# Side-chain substitutions in a minibinder against a CRM domain protein

## The starting design

The target was a CRM domain-containing protein from Nitrosomonadales, and the starting design was a 70-residue minibinder. No binder described here was made or tested; both the structures and the effects on binding are predictions.

Target sequence: MNSKAIAYLRSLAHTLNPVVRIGNKGLSASVITEIDLNLNAHELIKIKIQNNDRSVRESMLIEICGALQATAVHHIGLQIIVYRQASEPKIVIPK

Starting binder: MEEEVEEFKERVRRIIRAFVEAAKELREEAKKSGGKEDKERYLEFLSYARERIRYLLRRLREAEEAARRQ

Folding the sequences together gives this model.
């Protein structure tokens, strides 16, 4: 995905509320399943990670995207934003 | 059950690939900046990624063993 598309998705995500929270138990199978369901429903989602270590949060973002074939859109503060086009796309990304 | 194990195996492969690619990018950034903070960020990432990969490979092995005992 090119940088223009990422910038567009960031602008859309600005107003989102987190739909998933990752606590001290980290990335469990149930958390991954919850994220998968939310990506299917919304395509672009915000996740709050309750861990103060940026390297850990970045690693979680990478793991989520690898596990679910999602795109890393942004990592700001304690929040990460991920995108995955659903089988019936709802978000149109301009070329 | 065998189908579920194969899907999990493919997921683990994708995660490992993602960690490898991210590690390459962080290493290049640390080389370019030369900064202590970037080197520490890279080493912390490697440490966490190694532990995650070890955990995921253990779970995969356990799932494969469970499928064989059917």
């Amino acid at each position: 995905m090119n940088s223009k598309a990422i910038a567009y998705l960031r602008s859309l995500a600005h107003t989102l509320n987190p739909v998933v929270r990752i606590g001290n138990k980290g990335l469990s199978a149930s958390v991954i399943t919850e994220i998968d369901l939310n990506l299917n429903a919304h395509e672009l989602i915000k996740i709050k990670i309750q861990n103060n270590d940026r390297s850990v949060r970045e690693s979680m973002l990478i793991e989520i995207c690898g596990a679910l074939q999602a795109t890393a859109v942004h990592h700001i503060g304690l929040q990460i934003i991920v995108y995955r086009q659903a089988s019936e796309p709802k978000i149109v990304i301009p070329k | 059950m065998e189908e579920e194990v194969e899907e999990f195996k493919e997921r683990v492969r994708r995660i490992i690939r993602a960690f490898v690619e991210a590690a390459k990018e962080l290493r290049e950034e640390a080389k370019k900046s030369g900064g202590k903070e970037d080197k520490e960020r890279y080493l912390e990432f490697l440490s966490y990624a190694r532990e995650r990969i070890r955990y995921l490979l253990r779970r995969l092995r356990e799932a494969e063993e469970a499928a064989r005992r059917q």

Two binder helices met the target, mainly along its helical stretch from S55 to A67. On the first helix, R11 touched target A67, R14 hydrogen-bonded to the backbone of G66 and A67, and I15, F19 and A22 covered a surface formed by S59, I62, E63 and A67.

On the second helix, F45 lay against target S59 and I62, and Y48 against V56 and S59. Binder R52 formed a salt bridge with target E63 and a hydrogen bond to the L27 backbone. Binder E44 hydrogen-bonded to target S55, close to the like-charged D53.

## Step 1: R14M

Besides its two backbone partners, binder R14 touched target Q69. Against the target, R14M made for a far worse predicted binder, with no reliable placement. Methionine is long but cannot donate side-chain hydrogen bonds, so losing those to G66 and A67 was the likely cause.

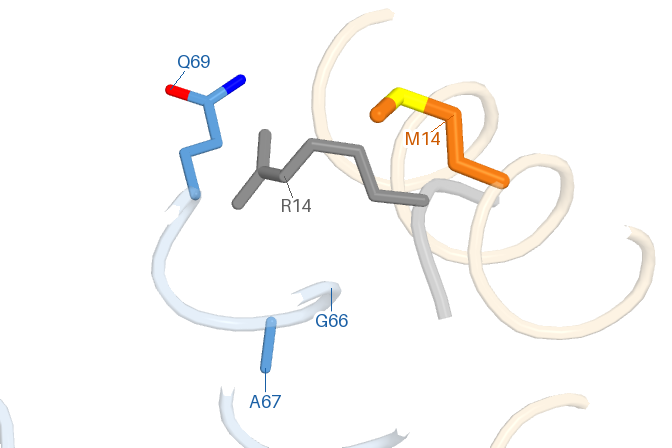
R14M near target G66, A67 and Q69, with the old side chain gray, the new one orange and target residues blue. Throughout, dashed lines are the polar contacts of just the one model drawn; the text goes by what most predictions agree on, which may be fewer bonds.

## Step 2: R52L

Binder R52, on the second helix, linked target E63 and the L27 backbone. Introduced into the best design so far, still the original, R52L produced a large loss in predicted binding. The complex became uncertain, probably because leucine can supply neither the salt bridge nor the hydrogen bond.

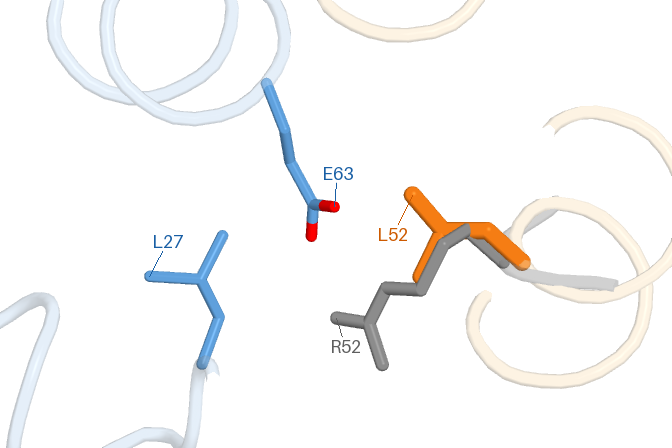
R52L overlaid on the earlier pose, with target L27 and E63.

## Step 3: I16V

Binder I16, on the first helix, had no lasting contact with the target. When I16V was put into the binder, predicted affinity rose, and the substitution was kept. Valine, one carbon smaller, also stayed clear of the target, while binder Y48 lost its contact with target V56. These contacts do not explain the gain.

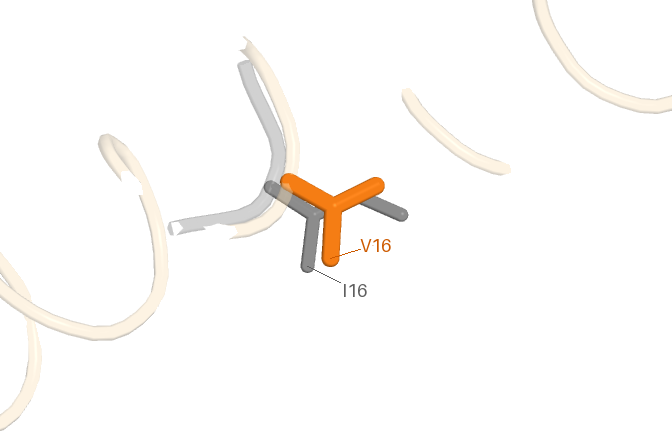
I16V, with no target residue near enough to show.

## Step 4: G35S

Binder G35 sat in a loop, without a steady partner on the target. With G35S introduced, modelled binding weakened sharply. Serine found no partner either, although binder F19 and Y48 regained contact with target S59 and V56, respectively. The contacts leave the loss unexplained; the loop may need backbone angles that glycine adopts more easily.

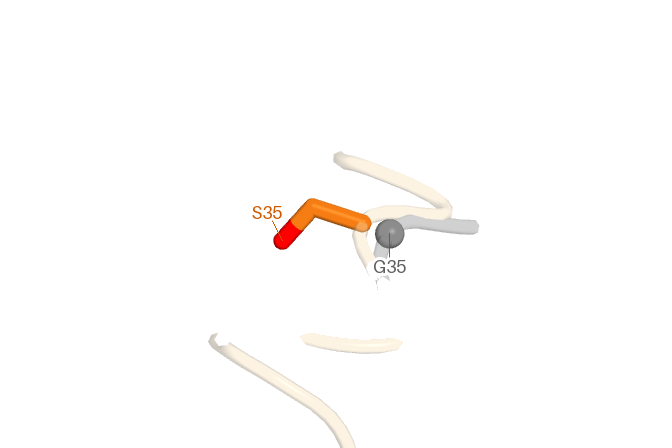
G35S, with the old binder overlaid on the new pose and no target residue nearby.

## Step 5: F45Y

Binder F45, on the second helix, now rested against target I62. F45Y made for a much poorer predicted binder, which could not be positioned with confidence. Tyrosine adds only a hydroxyl, suggesting that this spot had little tolerance for a polar group or for extra length.

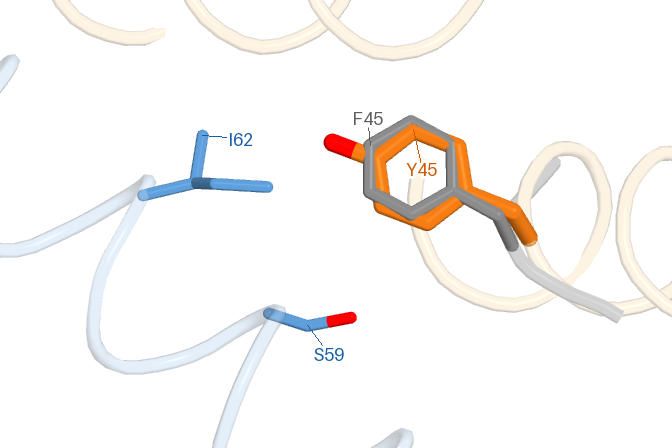
F45Y overlaid on the earlier pose, with target S59 and I62.

## Step 6: I15N

Binder I15, on the first helix, lay against target E63 and A67. In the best design so far, I15N produced a steep loss in computed binding, and no dependable binding mode emerged. Asparagine probably put an amide where a nonpolar surface was needed, and burying one without hydrogen-bond partners is costly.

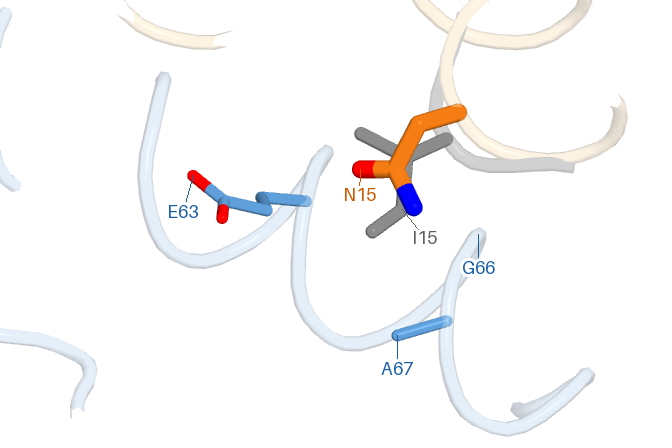
I15N overlaid on the earlier pose, with target E63, G66 and A67.

## Step 7: I15V

This substitution replaced the same isoleucine beside target E63 and A67. When I15V went into the binder, predicted affinity rose greatly, and I15V/I16V became the best design so far. Valine kept both contacts, and binder R59 gained one with target A29. A smaller side chain that was still branched and nonpolar may have let the helices settle more snugly.

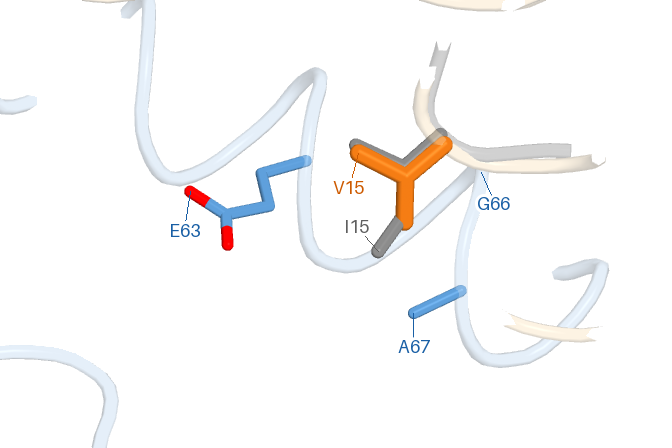
I15V with target E63, G66 and A67.

## Step 8: R52E

Binder R52 still bonded to the target's L27 backbone and lay against E63 in a salt bridge. With R52E introduced, predicted binding became far weaker and the arrangement of the chains was unclear. Glutamate would lose the hydrogen bond and face E63 with a like charge. Together with leucine, it pointed to a need for a positive hydrogen-bond donor here.

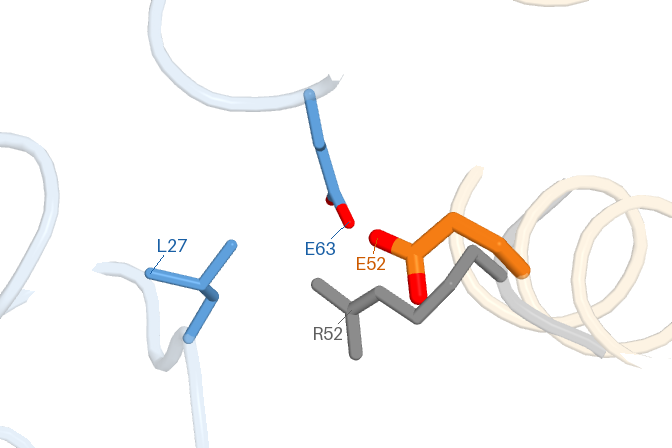
R52E overlaid on the earlier pose, with target L27 and E63.

## Step 9: R11E

Binder R11, on the first helix, touched target A67. R11E made for a far worse binder in the prediction. Glutamate still reached A67 and binder V15 gained a contact with target G66, but binder R59 lost A29. Target D36 lay nearby, so repulsion between two acids may have contributed.

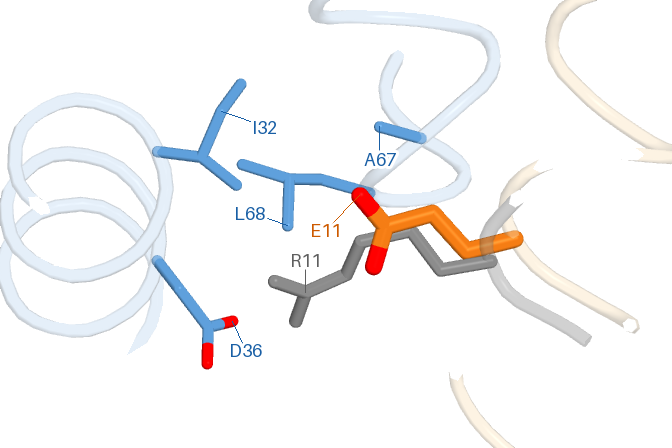
R11E with target I32, D36, A67 and L68.

## Step 10: R59S

Binder R59, toward the end of the second helix, leaned on target A29. Introduced into the best design so far, R59S produced a large loss in modelled binding and left the docking in doubt. Serine was probably too short to reach A29, and it is also less favorable in a helix.

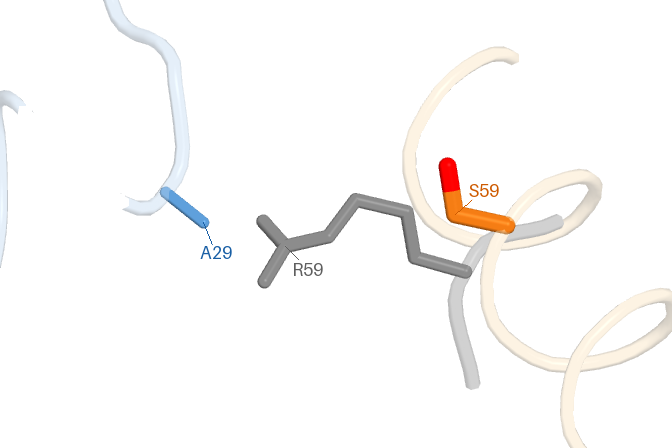
R59S overlaid on the earlier pose, with target A29.

## Step 11: A22V

Binder A22, on the first helix, met target I62. When A22V was put in, predicted affinity fell. Valine kept that contact, and binder R11 gained a salt bridge with target D36, so the contacts do not account for the decline. Branching next to the backbone may have been awkward at this helical position.

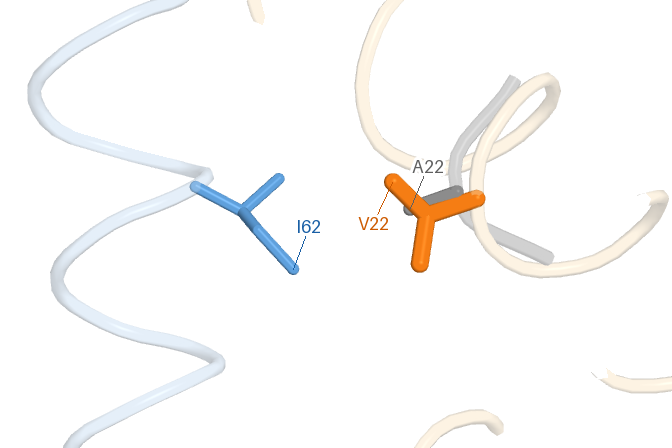
A22V with target I62.

## Step 12: F45E

At this point, binder F45 touched both S59 and I62 of the target. With F45E introduced, computed binding weakened severely, and no trustworthy complex was obtained. A carboxylate was probably a poor replacement for a ring beside the nonpolar I62, especially with target E58 close by.

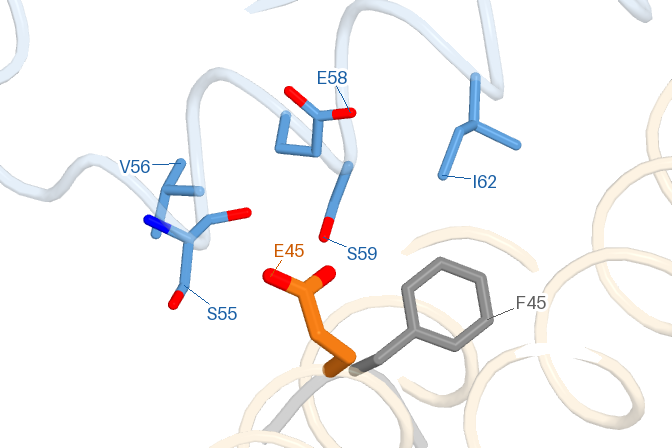
F45E overlaid on the earlier pose, with target S55, V56, E58, S59 and I62.

## Step 13: F45S

The same binder ring, covering target S59 and I62, was next exchanged for serine. F45S made for a far weaker predicted binder with no well-defined placement. Small, charged and hydroxylated aromatic replacements had all fared badly, suggesting a need for a large, wholly nonpolar side chain.

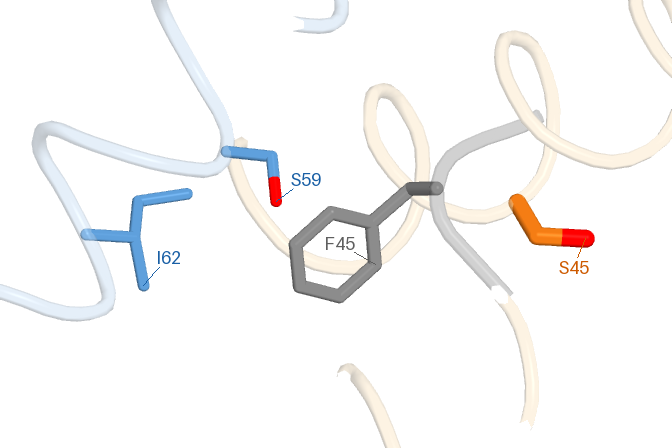
F45S with target S59 and I62.

## Step 14: A22K

Binder A22 offered target I62 only a methyl group. In the best design so far, A22K produced a gain in predicted binding and was carried forward with I15V/I16V. Lysine kept the I62 contact. Its unbranched chain could plausibly lie along I62 while bringing a positive charge near target E58, although no salt bridge was seen.

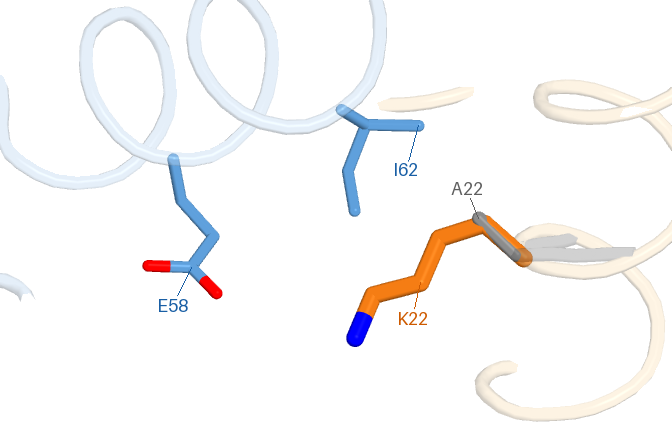
A22K with target E58 and I62.

## Step 15: K22L

The newly installed binder K22 lay against target I62. When K22L was put in, predicted affinity fell steeply and the binder's position became uncertain. Both branched nonpolar residues had now done worse than the side chains they replaced. Shape or charge therefore seemed to matter more here than hydrophobicity.

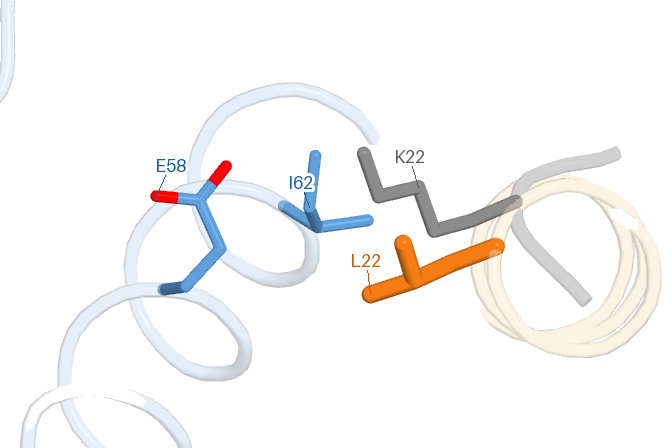
K22L with target E58 and I62.

## Step 16: E62R

Binder E62, late in the second helix, made no persistent contact with the target. With E62R introduced, predicted binding stayed about the same, and the substitution was not kept. Arginine also stayed off the target, which probably explains why reversing the charge mattered so little.

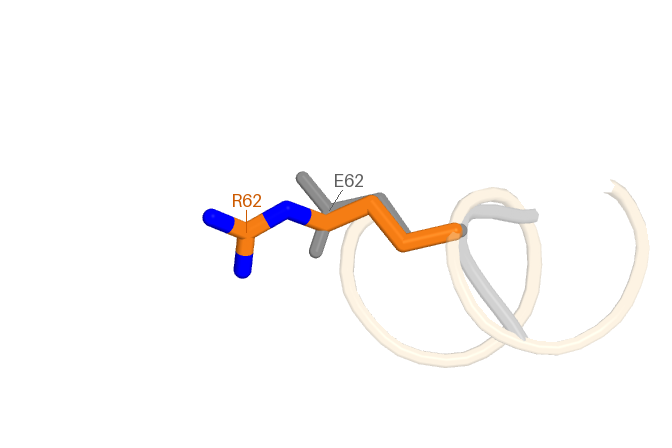
E62R, with no target residue near enough to show.

## The final design

The best design overall carried I15V/I16V/A22K. It was predicted to bind far better than the start, with a confidently modelled interface in which binder Y48 touched target S59 and M60 and hydrogen-bonded to E63.

Final binder: MEEEVEEFKERVRRVVRAFVEKAKELREEAKKSGGKEDKERYLEFLSYARERIRYLLRRLREAEEAARRQ

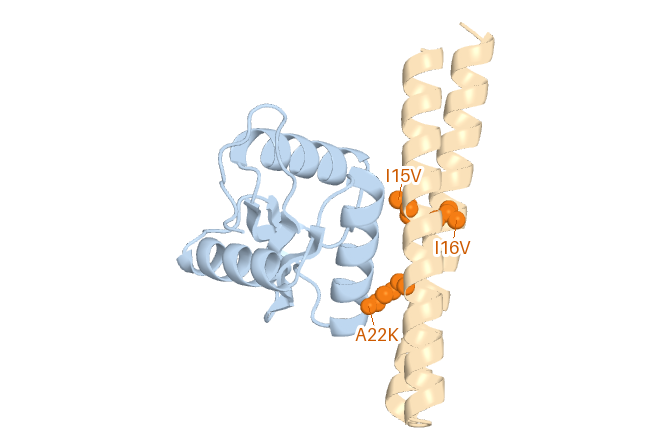
The final complex, with the target pale blue, the binder pale orange and the substituted side chains as orange spheres.

## What this target wants from a binder

The predictions favored nonpolar cover over the target's S59 to A67 surface, with phenylalanine at binder position 45 and the compact valine at 15. Binder F19 and Y48 also lay on this surface but were never varied. At binder position 22, beside target I62, flexible lysine did best.

Around this patch, the predictions favored keeping four binder arginines: R14 for the target's G66 and A67 backbone, R52 for E63 and the L27 backbone, R11 by A67 and D36, and R59 for A29. Away from the interface, they preferred valine at 16 and glycine at 35.

They disfavored polar replacements at binder positions 15 and 45, branched side chains at 22, acids at 11 and 52, a short side chain at 59, and nonpolar substitutes for the hydrogen-bonding arginines at 14 and 52.